Scientist: Which surface of the target does the binder cover?

Colleague: It lies across a patch of helices and an adjoining proline-containing loop on a cell wall hydrolase SleB domain-containing protein from Rhodobacterales. All structures and outcomes here are computed predictions, with no experiment behind them.

Scientist: The target sequence, possibly one domain of that protein, is: MRPLNRPNFQWKCLAEALYFEARGEPVEGQFAVAEVILNRVKSEEFPDSICGVINQGTGRKHACQFSYTCDGKLERVSNLVSYDQMVRIAGVMIDGVSPPLTAGATYYHATSVWPSWARGFENTVTIGAHKFYKPVKKVVKK

The starting minibinder, 65 residues long, is: QPSKKERKALMKKFIAEIRKMIEEGLFKNFPEVDEVYEEFAKGKLTREEFLQTLIKVYDVYKENQ

Predicted structure:
Amino acid sequence: MRPLNRPNFQWKCLAEALYFEARGEPVEGQFAVAEVILNRVKSEEFPDSICGVINQGTGRKHACQFSYTCDGKLERVSNLVSYDQMVRIAGVMIDGVSPPLTAGATYYHATSVWPSWARGFENTVTIGAHKFYKPVKKVVKK
Amino acid sequence: QPSKKERKALMKKFIAEIRKMIEEGLFKNFPEVDEVYEEFAKGKLTREEFLQTLIKVYDVYKENQ
Repeated sequence: MRPLNRPNFQWKCLAEALYFEARGEPVEGQFAVAEVILNRVKSEEFPDSICGVINQGTGRKHACQFSYTCDGKLERVSNLVSYDQMVRIAGVMIDGVSPPLTAGATYYHATSVWPSWARGFENTVTIGAHKFYKPVKKVVKK
Repeated sequence: QPSKKERKALMKKFIAEIRKMIEEGLFKNFPEVDEVYEEFAKGKLTREEFLQTLIKVYDVYKENQ
């Protein structure tokens, strides 16, 4: 049976995203990145599945929401200990037993960059090397 | 992807199952779980303590499903 047809394929998408986006972050930051992905799934502005959110934009050059989806795959995982921890965190998050950390954030960026969209968003929290954001109701440019 | 109401119910069920597993001795190699669980029961668990505990116990929880 192919992974795409299994009930747990969404879990594998999440674990891979955590590995490539957050494996060097503190545990709180790893949970926070997973929370953003899950918050996107609940939002009308994003795809309604974990794999859909993660693979958003992969069909367009330079539009990938998660850059590793355009150039990397699970077989490029070189640190199995870190990956195994991301698998555990993904399971916890999908099972819904984690407390909320980001105040509903649906965006984040590394503290080392300054993306233009951040000016129009509310910074809800900084965890590890990431700043987390949600849209501002009053002024939102899509 | 569970709703907020569903996540709260799952958290309560998970906490109850962890209590049962502690009573059965499944965490004998992780004595710090008892201390963190007691703070769960009192509603005093810090975010860091809860997250670290979830990672440690999740494999045992899944193996007993």

How do they meet?

Colleague: Through the binder's third helix, which lays hydrophobic side chains against target F31, V92 and P99 and forms salt bridges with target E28 and R88. Each step edits the best binder so far, called the reference, and is compared with it.

Scientist: What does V36->T do?

Colleague: Predicted binding is essentially unchanged, so the starting design remains the reference. Neither valine nor the similarly shaped but more polar threonine makes lasting contact with the target from this site in helix 2.

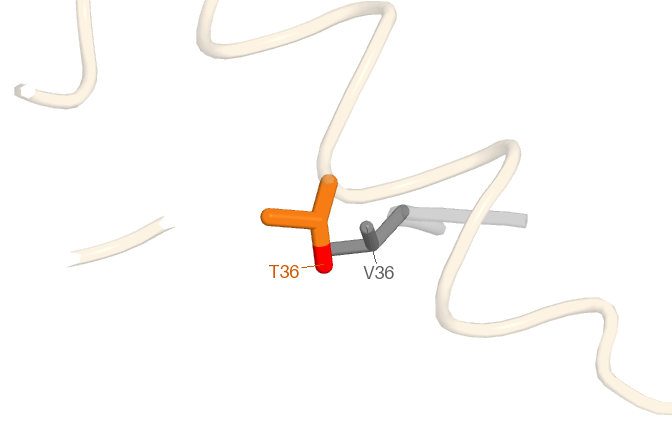
V36->T, with the old side chain gray and the new one orange; target residues, blue in close-ups, are too distant to appear here. These views use one predicted model apiece and draw its polar contacts as dashes; the discussion ignores those that don't recur across predictions.

Scientist: And F14->W, in helix 1?

Colleague: It comes out level in silico and is not kept. Phenylalanine has no stable target contact in this model, whereas the larger tryptophan reaches target P99, P100 and L101 and hydrogen-bonds to the P100 backbone. Elsewhere, binder Y37 gains a hydrogen bond while R47 and Y58 each give up an interaction, so the changes may cancel.

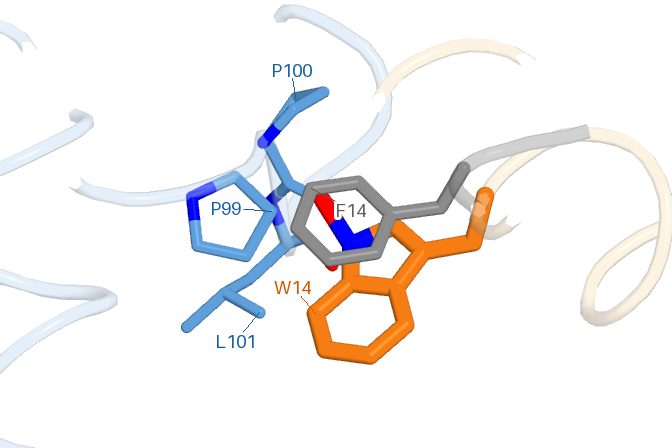
F14->W beside target P99, P100 and L101, with the old binder laid onto the new pose.

Scientist: What about Y58->F, in helix 3?

Colleague: That is predicted to diminish binding. The tyrosine rests against target G91, V92 and D95, hydrogen-bonding to D95 and the G91 backbone. With phenylalanine the binder cannot be placed reliably, which suggests that the missing hydroxyl helps anchor it.

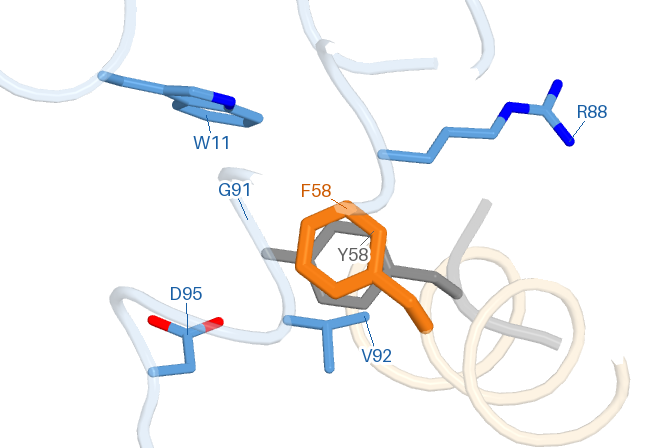
Y58->F with target W11, R88, G91, V92 and D95.

Scientist: How does Y61->Q fare, further along that helix?

Colleague: It brings a large predicted gain and becomes the reference. Neither residue engages the target steadily. Binder Y37 acquires a hydrogen bond to the backbone of target V97, but that also appears with F14->W, so the contacts do not explain a gain this size.

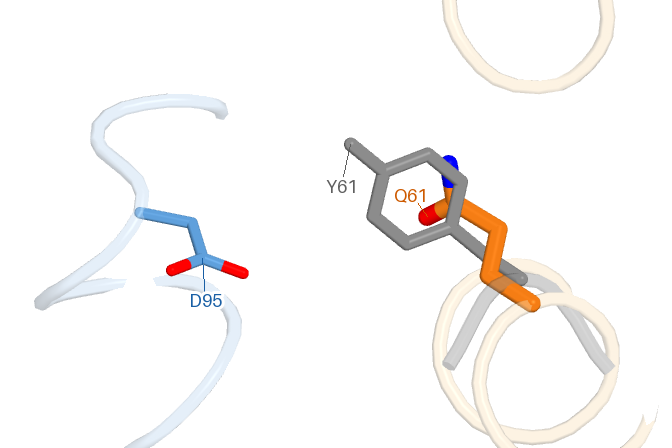
Y61->Q near target D95.

Scientist: What happens with D34->Q, in helix 2?

Colleague: The modelled interface improves, and the edit is carried forward with Q61. Position 34 stays off the target before and after losing its negative charge. Binder F30 now meets target D95, and binder L54 meets target F31, so the benefit may be indirect.

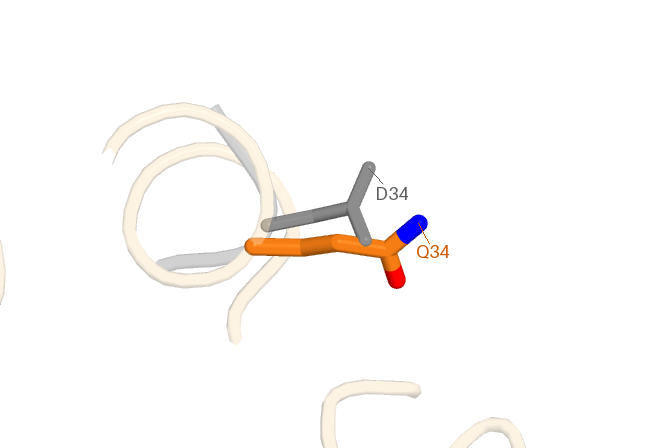
D34->Q, with no target residue near enough to draw.

Scientist: And Q52->G, in helix 3?

Colleague: The calculation has no real preference, so glutamine stays. Glycine gives up the contact with target V27, which apparently contributes little.

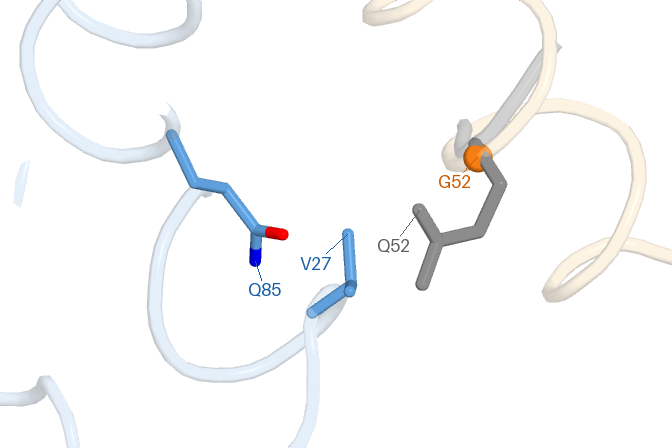
Q52->G with target V27 and Q85.

Scientist: What does I18->N do in helix 1?

Colleague: It underperforms badly in silico. Isoleucine leans on target P99, and asparagine loses that contact. The binder shifts, separating its E17 from target P100 and breaking the salt bridge from its K62 to target D95. A polar amide is probably a poor partner for the nonpolar proline ring.

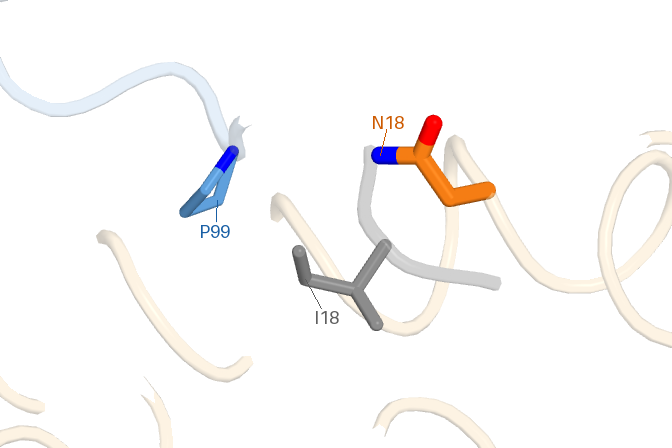
I18->N beside target P99.

Scientist: How about I55->W, in helix 3?

Colleague: The calculation strongly disfavors it. Isoleucine nestles among target F31, R88 and I89, while the tryptophan variant finds no dependable position on the target. Both are hydrophobic, so the likely problem is too much bulk for the space.

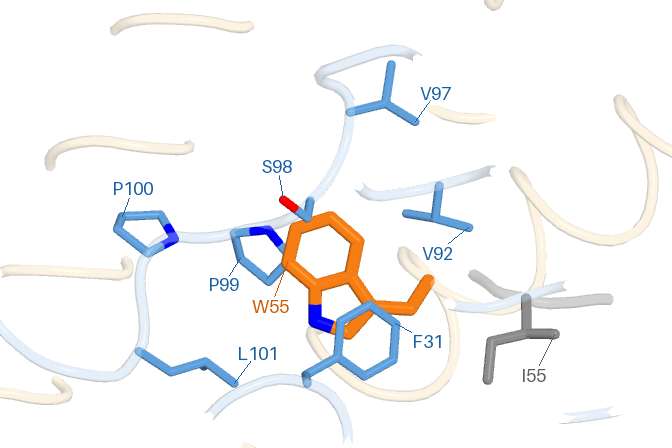
I55->W laid onto the earlier design's pose, with target residues including F31, V92 and P99.

Scientist: What comes of P2->L/E48->V together?

Colleague: There is no appreciable predicted change, and neither is kept. Position 2, in the opening loop, has no regular target partner either way. In helix 3, position 48 trades target V27 for E28. Binder V60 gains contacts with target W11 and R88, but binder K62 loses its salt bridge, perhaps an even exchange.

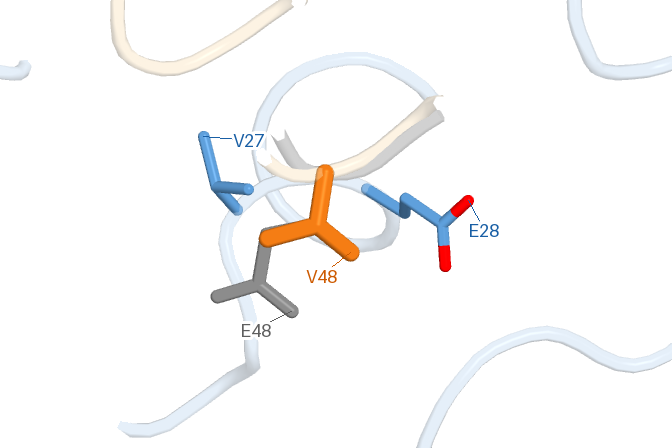
E48->V with target V27 and E28.

Scientist: And L51->D, also in helix 3?

Colleague: This step gives a large predicted loss. Leucine fits among target V27, E28, F31 and P99, and with aspartate no trustworthy complex emerges. Burying a charge in that largely nonpolar site, beside the acidic E28, is likely to be costly.

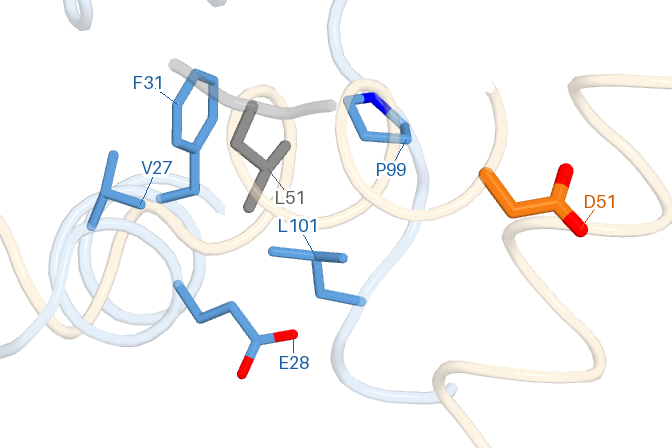
L51->D laid onto the earlier design's pose, with target V27, E28, F31, P99 and L101.

Scientist: What about P2->L/L51->E?

Colleague: The pair is predicted to diminish binding sharply. Again the leucine's contacts give way to an uncertain placement. This step does not separate the edits, but P2->L is tolerated in the earlier pair, and glutamate carries the same charge as aspartate, so position 51 is the likelier cause.

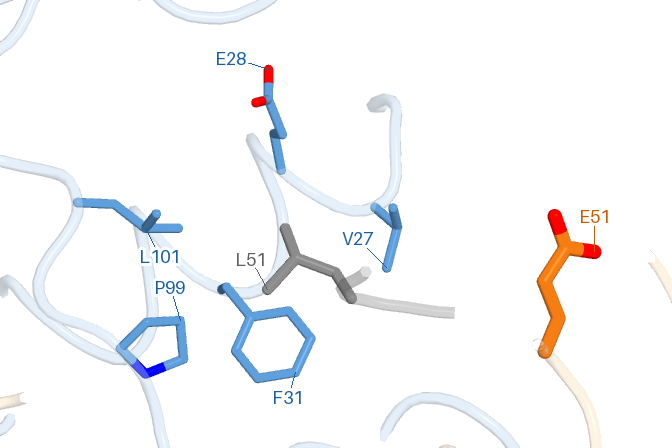
L51->E laid onto the earlier design's pose, with target V27, E28, F31, P99 and L101.

Scientist: How does F14->I/L54->G turn out?

Colleague: The modelled interface deteriorates severely. In the current reference, binder F14 covers target P99, P100 and L101, while binder L54 touches target F31 and V92. The variant docks differently, with I14 against target D95 and V97 and G54 disengaged. Both edits remove nonpolar surface, and glycine may also loosen helix 3, so neither can be blamed alone.

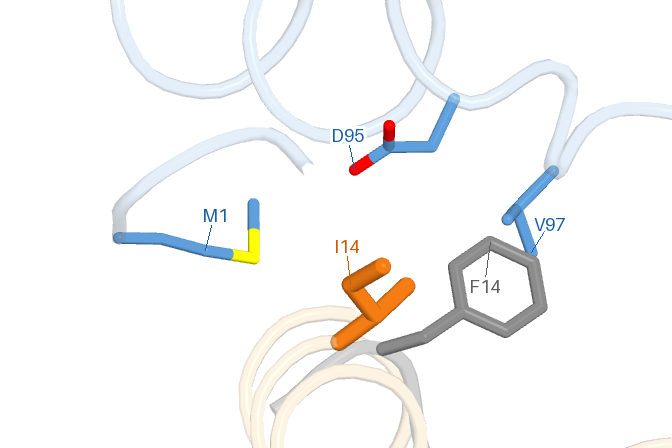
F14->I with target M1, D95 and V97, the old binder laid onto the new pose.

Scientist: What does I18->T do?

Colleague: It roughly ties with the reference in silico, so isoleucine stays. Threonine still touches target P99. The pose shifts, bringing binder E17 and M21 to that proline while binder F30 leaves the target. Unlike asparagine, threonine shares isoleucine's branched shape and has a methyl group, which may be enough here.

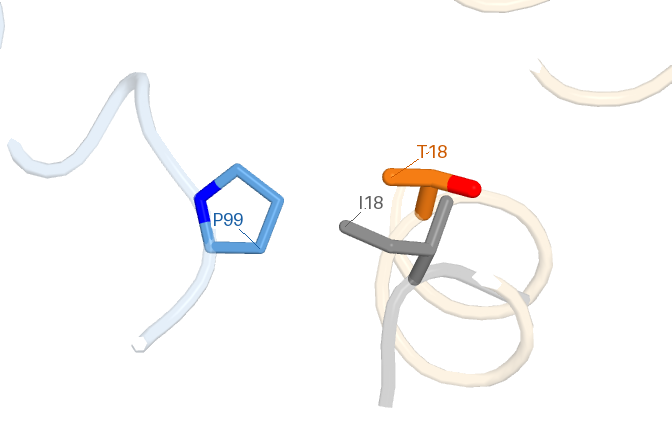
I18->T beside target P99.

Scientist: And Q1->N/N64->D, at the two ends of the binder?

Colleague: Predicted binding holds steady, and the pair is set aside. Neither position has a persistent target contact, before or after. In a shifted pose, binder D59 loses its salt bridge to target R88, while binder Y58 and V60 pick up contacts with that arginine, possibly compensating.

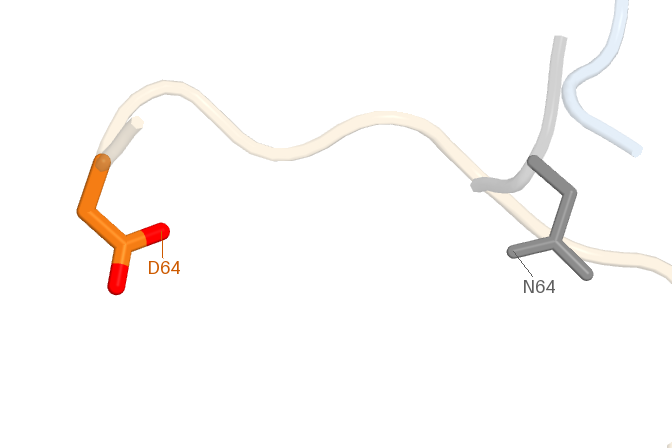
N64->D, with the old binder laid onto the new pose and no target residue near enough to draw.

Scientist: What happens with F27->Y, in the loop after helix 1?

Colleague: It is heavily disfavored by the calculation. Both rings touch target V97, and tyrosine even adds a hydrogen bond to its backbone. Binder M21 and E48 gain contacts too, but binder F30 leaves target D95 and V97, and binder E17 leaves target P100. Accommodating the hydroxyl may disturb the surrounding fit, though the contacts do not clearly account for so large a loss.

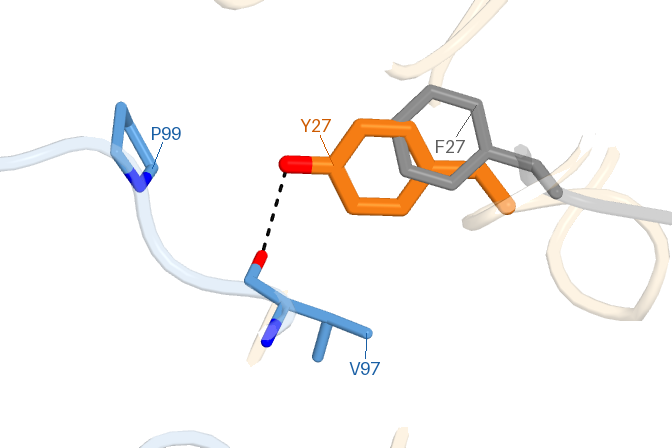
F27->Y with target V97 and P99, the old binder laid onto the new pose.

Scientist: How about K44->Y/V60->I?

Colleague: That pair outperforms the reference in silico and replaces it. Neither position 44, in the loop before helix 3, nor position 60, within that helix, holds a target contact before or after. Binder Q52 gains a hydrogen bond to target Q85. The helix may be seated better, but the credit cannot be assigned to either edit.

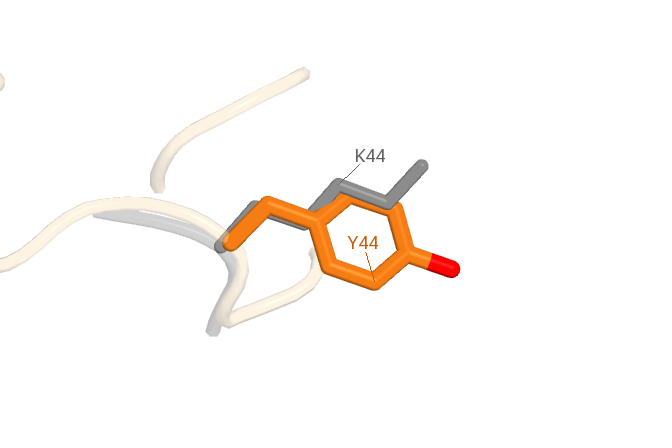
K44->Y, with no target residue near enough to draw.

Scientist: And R47->A, in helix 3?

Colleague: The result is a predicted loss, so arginine stays. It lies against target E28 and L101 and forms a salt bridge with E28, which alanine only grazes. Both its reach and its positive charge plausibly matter.

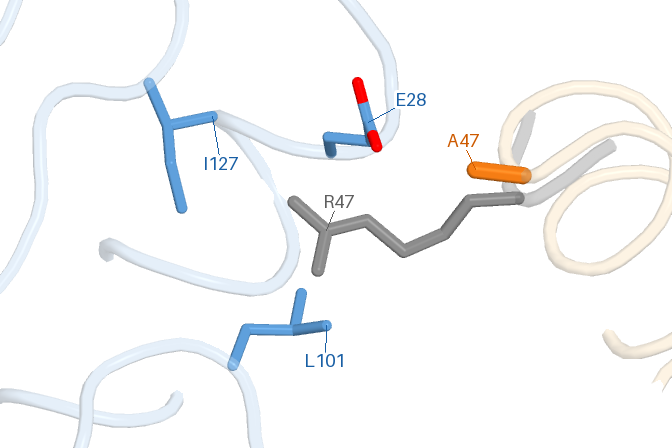
R47->A with target E28, L101 and I127.

Scientist: Which design is best overall?

Colleague: The one carrying D34->Q/K44->Y/V60->I/Y61->Q, which far outperforms the start in silico and has a confidently modelled interface. Its sequence is: QPSKKERKALMKKFIAEIRKMIEEGLFKNFPEVQEVYEEFAKGYLTREEFLQTLIKVYDIQKENQ

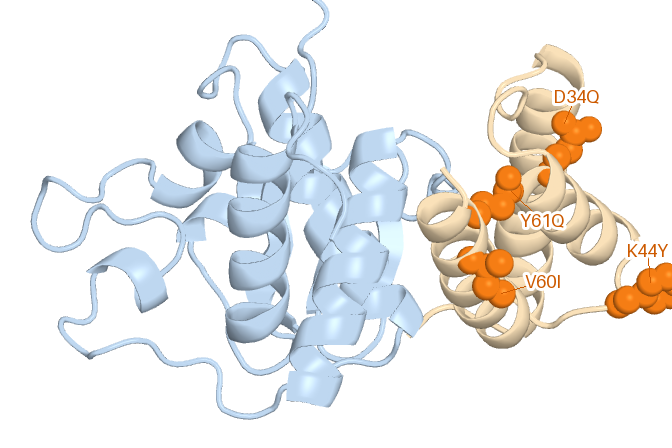
The final complex, with the target pale blue, the binder pale orange and side chains that differ from the start as orange spheres.

Scientist: So what does this target want from a binder?

Colleague: The predictions favor a hydrophobic face on helix 3, with binder L51, L54 and I55 gathered around target F31. Polar interactions border it: binder R47 pairs with target E28, and binder Y58 hydrogen-bonds to target G91 and D95. The salt bridges from binder D59 to target R88 and binder K62 to target D95 seem more exchangeable. The target loop from V97 to L101 suits a mostly nonpolar cover of binder F14, I18, F27, F30 and F50, with Y37 bonding to its backbone.

The calculations argue against acids at binder position 51, tryptophan's bulk at 55, asparagine at 18, alanine at 47, and shrinking 14 and 54 together. They favor a ring hydroxyl at 58 but disfavor one at 27. All the retained edits lie at positions without steady target contact, so the predictions favor preserving the contact residues while varying those around them.